The starting design is a 94-residue minibinder that lays its second and third helices against the DNA translocase FtsK from Cytobacillus firmus. The target sequence may cover just one domain of that protein.

Target: MRRITKSVANERYVEGQQVVIDEQTASISLLQRRLRIGFISAVMIMDRMEEEGVVGPYNGPLPREVLVKKHRSDN

Starting design: MSELERYRREVARRFREENEAFARAFEREFAKIPSDDDERIAEMFEVRNAFVRASDEFIEEVAREDPEAARRLIEVQDEIGRVIDRLYREKRAR

Modelled complex:
């Protein structure tokens, strides 16, 4: 894994997590689009979110679950 | 079927064909790369990144005029992205 890819994933993790939670979508393509990052960096962010309980496990051909709910919009 | 719905289906169909063709070519070339050749693996994903960037630009253009059509393109992109993710994970598992 290239050092630059890992550095990007570390620097962009918090933003990526927020994107996934806000959209309620655990999508590699979403991360790439919103963060303008490469595929492998997005995978690293997603794997870390799984480790931290933000998303469910790798689900093969099916989407991962998002385990952290979007903030409720209180009055 | 309305003309708008026909348009949406046709745009999504063409986009899917392009994404599936990319995925097939990607799978074919990626299979040739040894699992420990990190540099060649990374180079293959730079090709994927370029394809995704171009696709995202198109999706944004479509979204300005027809958000529902764009949503269908995003669904296709997400599906193909999961295929590419599977190939990457299978390569790393070796």
């Amino acid at each position: 894994m290239r050092r630059i890819t890992k550095s990007v994933a570390n620097e962009r993790y918090v933003e990526g997590q927020q994107v996934v939670i806000d959209e309620q979508t655990a999508s590699i393509s979403l991360l790439q689009r919103r963060l303008r990052i490469g595929f492998i960096s997005a995978v690293m962010i997603m794997d870390r979110m799984e480790e931290e309980g933000v998303v469910g496990p790798y689900n093969g051909p099916l989407p991962r679950e998002v385990l952290v709910k979007k903030h409720r919009s209180d009055n | 079927m309305s003309e708008l719905e026909r348009y949406r289906r046709e745009v999504a169909r063409r986009f899917r064909e392009e994404n599936e063709a990319f995925a097939r070519a990607f799978e074919r070339e990626f299979a040739k790369i040894p699992s420990d050749d990190d540099e060649r693996i990374a180079e293959m994903f730079e090709v994927r990144n370029a394809f995704v960037r171009a696709s995202d630009e198109f999706i944004e253009e479509v979204a300005r005029e027809d958000p529902e059509a764009a949503r269908r393109l995003i669904e296709v992109q997400d599906e193909i992205g999961r295929v590419i993710d599977r190939l990457y994970r299978e390569k790393r598992a070796r």

All the structures and binding outcomes here are computed predictions, with nothing measured at the bench.

On the binder's helix 2, Phe45 rests against target Phe39 and Ile40, while Asn49 hydrogen bonds to target Gln32 and the backbone of Phe39. On helix 3, Ile74, Gln77 and Asp78 meet a polar patch formed by target Ser27, Ser29 and Arg33. Further along, binder Arg82 lies against the target loop around Pro61, Tyr88 covers target Ile40 and Val43, and Arg89 pairs with target Asp47. Each variant is made from, and compared with, the best design so far, which I'll call the working design.

With arginine 82 changed to valine, the binder is predicted to bind about as before. The arginine hydrogen bonds to the backbone of target Pro61 and lies along Leu62 and Pro63, whereas valine touches only Pro61. Elsewhere, binder Asp78 trades its hydrogen bond to target Ser27 for a salt bridge with Arg33, and binder Gln77 comes off target Ser29. The gains and losses may roughly cancel, and the mutation is not kept.

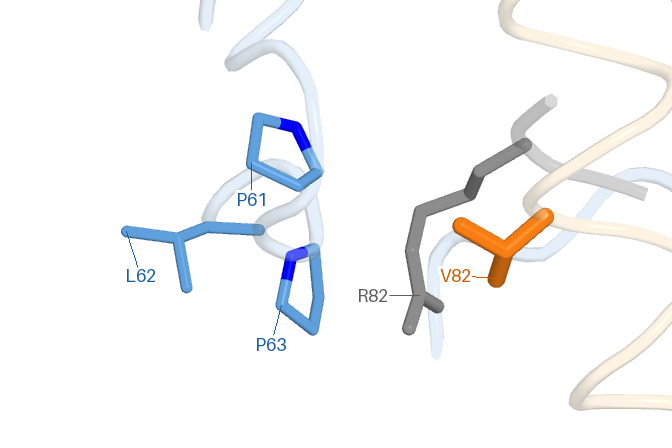
Arginine 82 to valine beside target Pro61, Leu62 and Pro63, with the old side chain in gray, the new one in orange and target residues in blue. Throughout, dashed lines are the polar contacts of just the one model drawn; the text goes by what most predictions agree on, which may be fewer bonds.

When you mutate arginine 86 to threonine, predicted affinity holds about level. The arginine only grazes target Tyr58, while threonine hydrogen bonds to it, and binder Arg82 picks up packing against target Pro61. A new hydrogen bond has to displace bonds to water, which may be why it buys so little. The working design stays as it is.

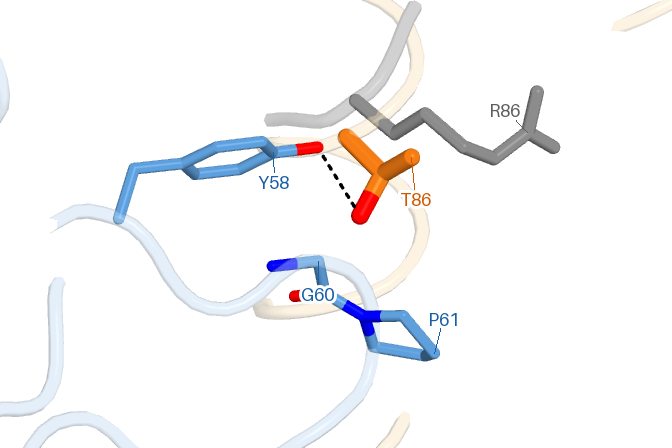
Arginine 86 to threonine, with target Tyr58, Gly60 and Pro61.

By the model's reckoning, the tyrosine 88 to leucine variant is a far weaker binder than the working design. The tyrosine spreads over target Ile40 and Val43, and with leucine the binder can no longer be placed reliably. Leucine is hydrophobic too, so the ring's reach and flat shape probably matter. Tyrosine stays.

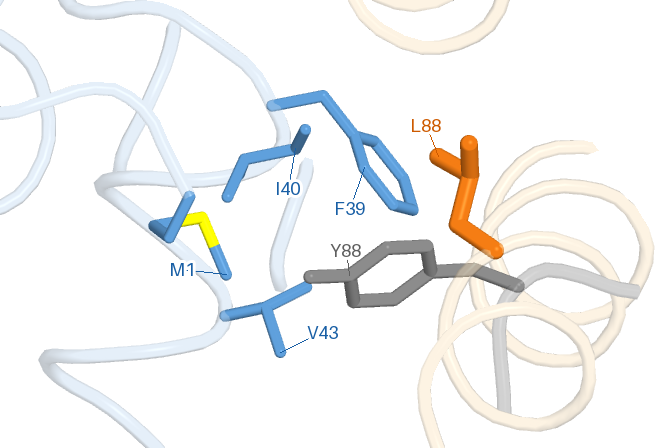
Tyrosine 88 to leucine, overlaid on the earlier design's pose, with target Met1, Phe39, Ile40 and Val43.

With glutamine 77 mutated to valine, modelled binding is worse. Glutamine sits against target Ser29 and hydrogen bonds to Arg33. The variant gives no trustworthy structure of the complex, but a short, nonpolar side chain cannot make that hydrogen bond, which is a plausible cost. The mutation is dropped.

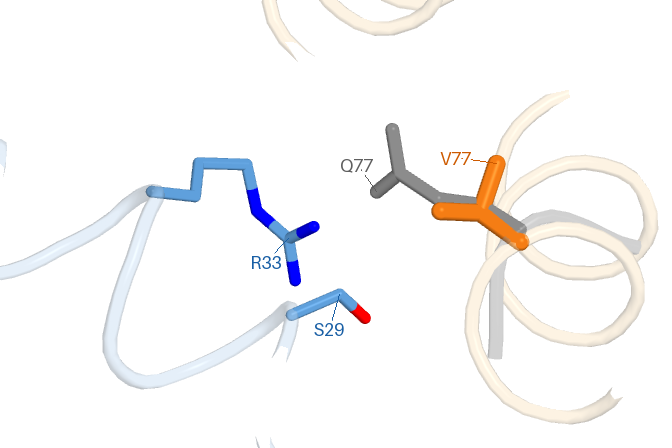
Glutamine 77 to valine, with target Ser29 and Arg33.

Glutamate 57 to alanine is predicted to be strongly affinity-enhancing. Neither side chain at this helix 2 position makes a lasting contact with the target, so the contacts don't explain the gain. Alanine favors helices and might steady the binder, though that is a guess. This variant becomes the working design.

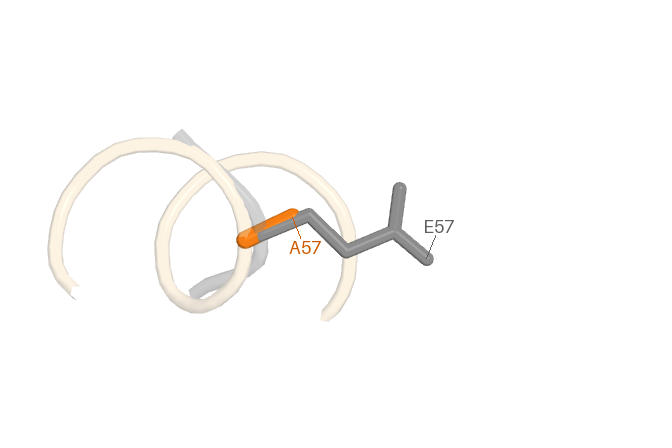
Glutamate 57 to alanine, with no target residue near enough to draw.

In terms of predicted binding, the arginine 92 to lysine variant is impaired. In the current working design, Arg92, near the end of helix 3, forms a salt bridge with target Asp47. Lysine keeps the charge but holds no consistent contact, suggesting that the pairing needs arginine's longer reach or its broad guanidinium group. Arginine is retained.

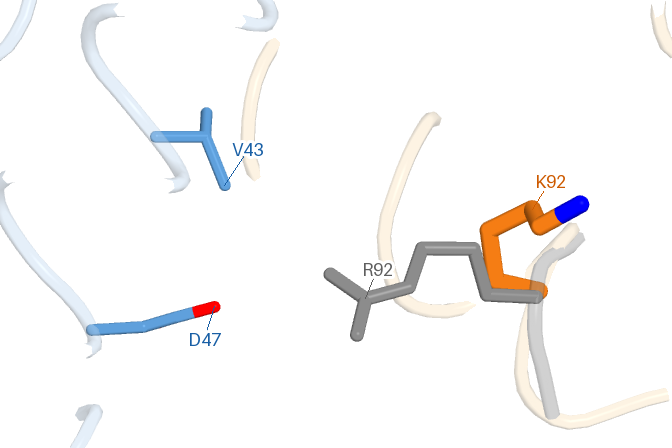
Arginine 92 to lysine, with target Val43 and Asp47.

Change isoleucine 74 to tryptophan, and the binder is expected to bind far less readily. Isoleucine leans on target Arg33, while the tryptophan variant has no dependable docked position. The big indole ring may simply not fit where the helix meets that arginine, and it is not carried forward.

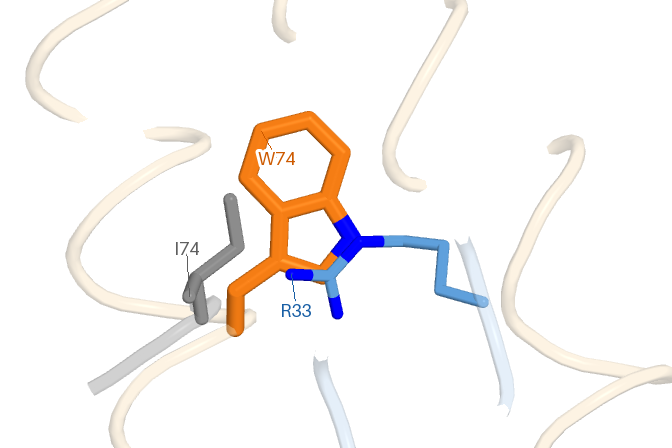
Isoleucine 74 to tryptophan, superimposed on the earlier design's pose, with target Arg33.

When you mutate arginine 82 to phenylalanine, computed affinity falls. The ring keeps contact with target Pro63 but gives up Leu62 and the hydrogen bond to the Pro61 backbone, although binder Asp85 gains contact with target Phe39. Valine also loses that hydrogen bond at no clear cost in the starting design, so I would suspect the rigid ring's fit against the loop. Arg82 remains.

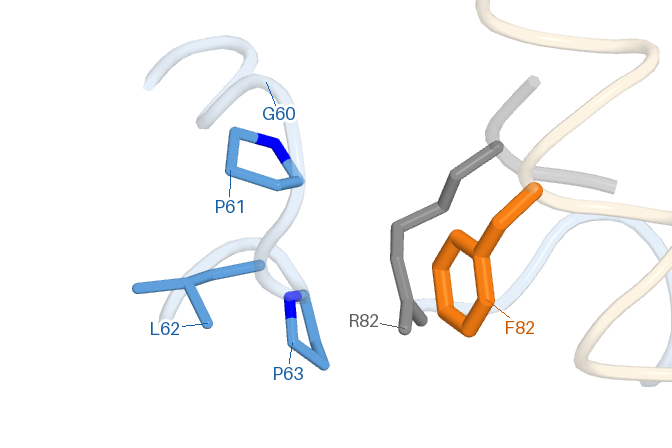
Arginine 82 to phenylalanine, with target Gly60, Pro61, Leu62 and Pro63.

The model makes the arginine 92 to histidine variant a weaker binder than the working design. The salt bridge to target Asp47 goes, and nothing steady replaces it. Histidine is shorter and mostly uncharged at neutral pH, which fits the idea that this position needs both reach and charge. It is set aside.

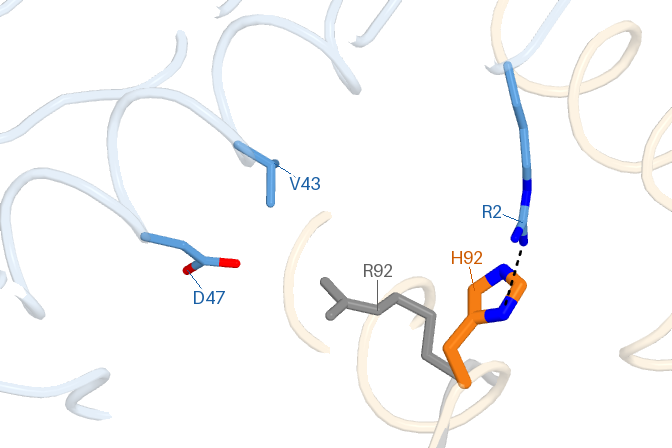
Arginine 92 to histidine, with target Arg2, Val43 and Asp47.

With arginine 89 changed to leucine, predicted binding is far worse. The arginine forms a salt bridge with target Asp47 and lies against Tyr58, though it also sits near the positive charge of target Arg64. The leucine variant cannot be docked with any certainty. The favorable contacts seem to outweigh any repulsion, and arginine stays.

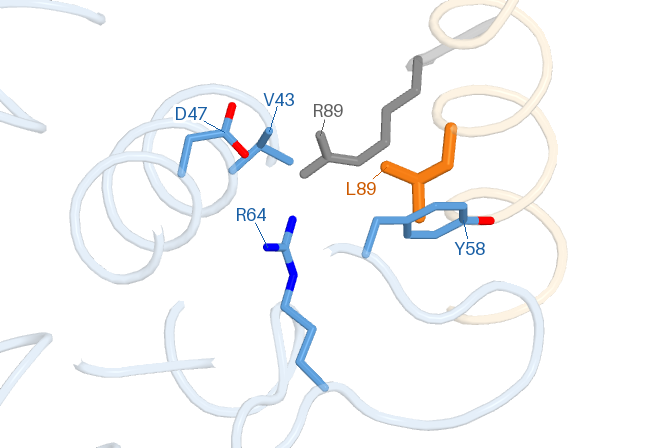
Arginine 89 to leucine, with target Val43, Asp47, Tyr58 and Arg64.

Asparagine 49 to glutamate comes out as sharply affinity-reducing in the prediction. Asparagine tucks against target Gly38 and hydrogen bonds to Gln32 and the Phe39 backbone, while the variant's placement is too uncertain to read. Glutamate is longer, charged and lacks the amide's hydrogen bond donor, any of which could spoil such a close fit. It is discarded.

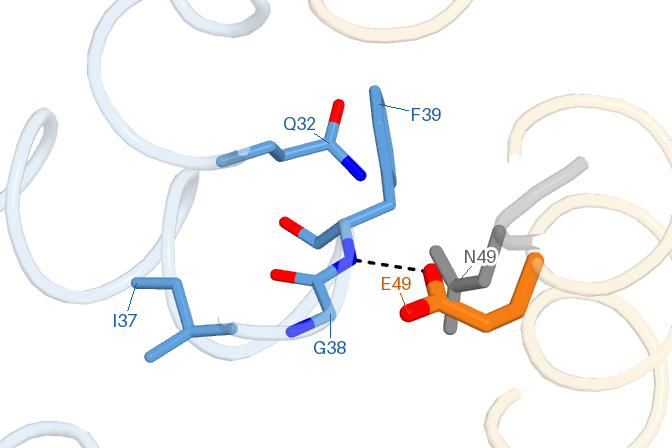
Asparagine 49 to glutamate, with target Gln32, Ile37, Gly38 and Phe39.

As for modelled binding, the tyrosine 88 to glutamate variant is severely impaired. In the working design, the ring covers target Phe39, Ile40 and Val43, and with glutamate no convincing complex emerges. A carboxylate is a poor match for that greasy surface. Taken with the leucine result, this points to a need for a large aromatic side chain, and Tyr88 is kept.

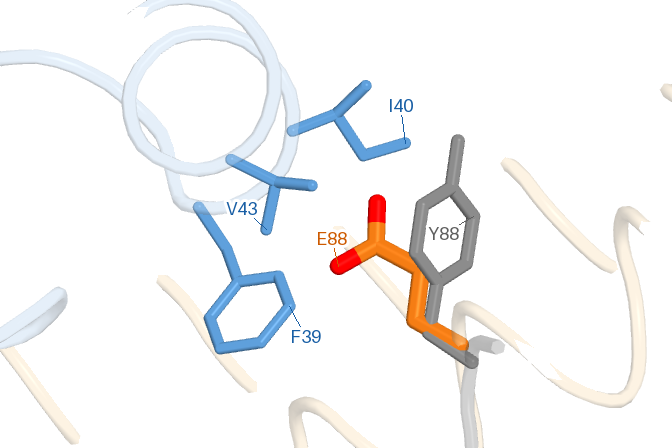
Tyrosine 88 to glutamate, placed on the earlier design's pose, with target Phe39, Ile40 and Val43.

Change aspartate 78 to glutamine, and the binder is predicted to engage the target much less readily. Aspartate hydrogen bonds to target Ser27, and the variant offers no reliable structure to compare. Glutamine can hydrogen bond too, so the likely trouble is its extra length or the loss of negative charge near target Arg33. Aspartate stays.

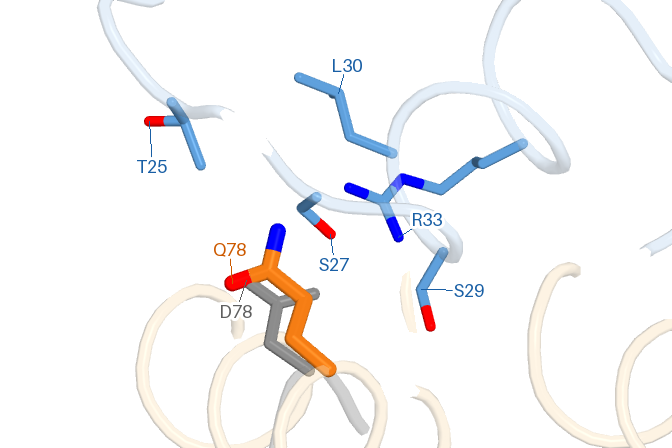
Aspartate 78 to glutamine, overlaid on the earlier design's pose, with target Thr25, Ser27, Ser29, Leu30 and Arg33.

When you mutate arginine 89 to phenylalanine, expected affinity drops. The ring contacts target Tyr58 and Val43 but cannot pair with Asp47. Other contacts shift too: binder Asp78 gains a salt bridge with target Arg33 and binder Asp85 meets target Ile28, while binder Phe45, Val52 and Gln77 lose interactions with target Ile40, Gln32 and Ser29, respectively. The ring's packing may explain why it suffers less than leucine, but the working design keeps its arginine.

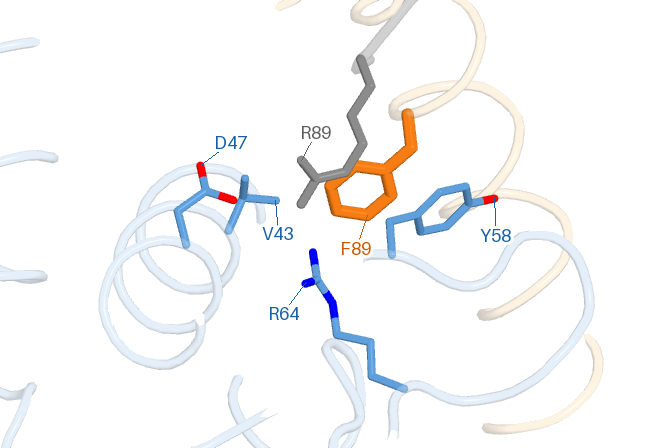
Arginine 89 to phenylalanine, with target Val43, Asp47, Tyr58 and Arg64.

By the model's estimate, the arginine 48 to glutamine variant is a stronger binder than the working design. The arginine, on helix 2, only brushes target Ser29 and Phe39, whereas glutamine settles against Phe39. A shorter, neutral side chain is probably easier to accommodate beside that ring. The mutation joins Ala57 in the working design.

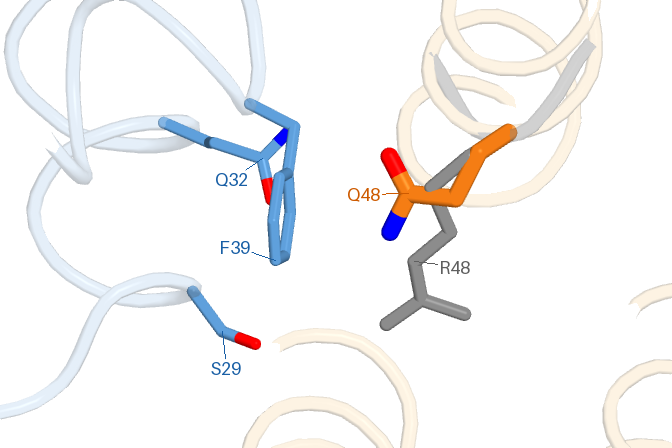
Arginine 48 to glutamine, with target Ser29, Gln32 and Phe39.

With arginine 86 mutated to valine, computed binding is better. A glancing contact with target Tyr58 gives way to packing against Gly60 and Pro61, and binder Arg82 also closes onto Pro61. The similarly shaped threonine brings that same Arg82 contact without a clear benefit, so valine's nonpolar fit to the loop is the likelier cause, although the two are tried in different backgrounds. Val86 is carried forward.

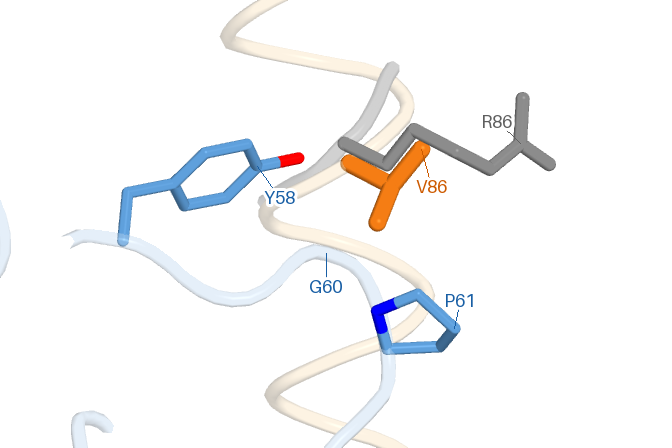
Arginine 86 to valine, with target Tyr58, Gly60 and Pro61.

Glutamate 65 to isoleucine is predicted to be roughly affinity-neutral. This helix 2 position has no persistent contact with the target either way. Binder Asp38 gains some packing against target Arg2, with no evident payoff, and the mutation is left out.

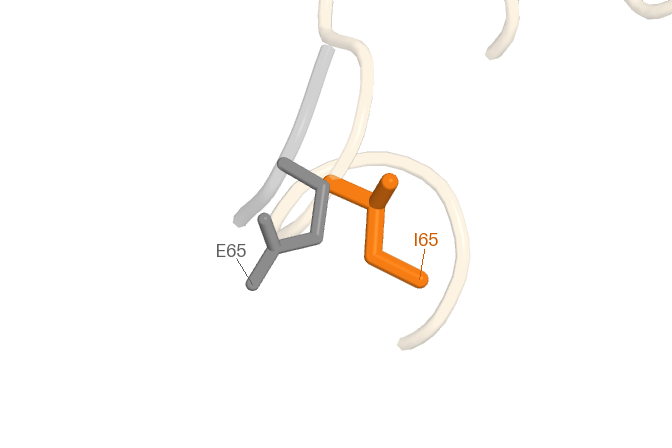
Glutamate 65 to isoleucine, with no target residue close enough to show.

The best design overall combines glutamate 57 to alanine, arginine 48 to glutamine and arginine 86 to valine. It is predicted to bind far better than the starting design, with a confidently modelled interface in which binder Gln48 also hydrogen bonds to target Gln32.

Final design: MSELERYRREVARRFREENEAFARAFEREFAKIPSDDDERIAEMFEVQNAFVRASDAFIEEVAREDPEAARRLIEVQDEIGRVIDVLYREKRAR

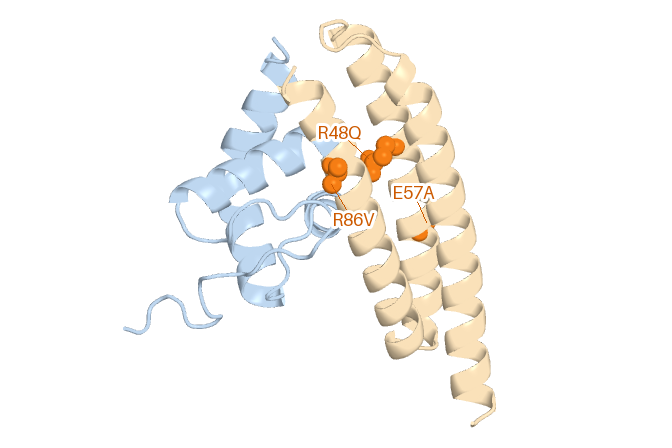
The whole final complex, with the target in pale blue, the binder in pale orange and the side chains that differ from the start as orange spheres.

For this target, the predictions favor a binder that covers the hydrophobic patch of Phe39, Ile40 and Val43 with aromatic rings, here binder Tyr88 and the untested Phe45. Beside them, they favor neutral amides at binder positions 48 and 49, facing target Gln32 and Phe39. The target's Ser27, Ser29 and Arg33 patch is best served by a modest hydrophobe at binder position 74, glutamine at 77 and aspartate at 78. Binder arginines at 89 and 92 suit target Asp47, and a small nonpolar residue at binder position 86 suits the target's Gly60 and Pro61 loop. Binder position 82 tolerates arginine or valine, and alanine is preferred over glutamate at 57 despite making no steady contact.

On the binder, the predictions argue against bulky rings at 74 or 82, glutamate at 49 or 88, and nonpolar replacements at 77 or 89. They also warn against swaps that look mild, such as leucine at 88, glutamine at 78 or lysine at 92, where length and shape appear to count along with general chemistry.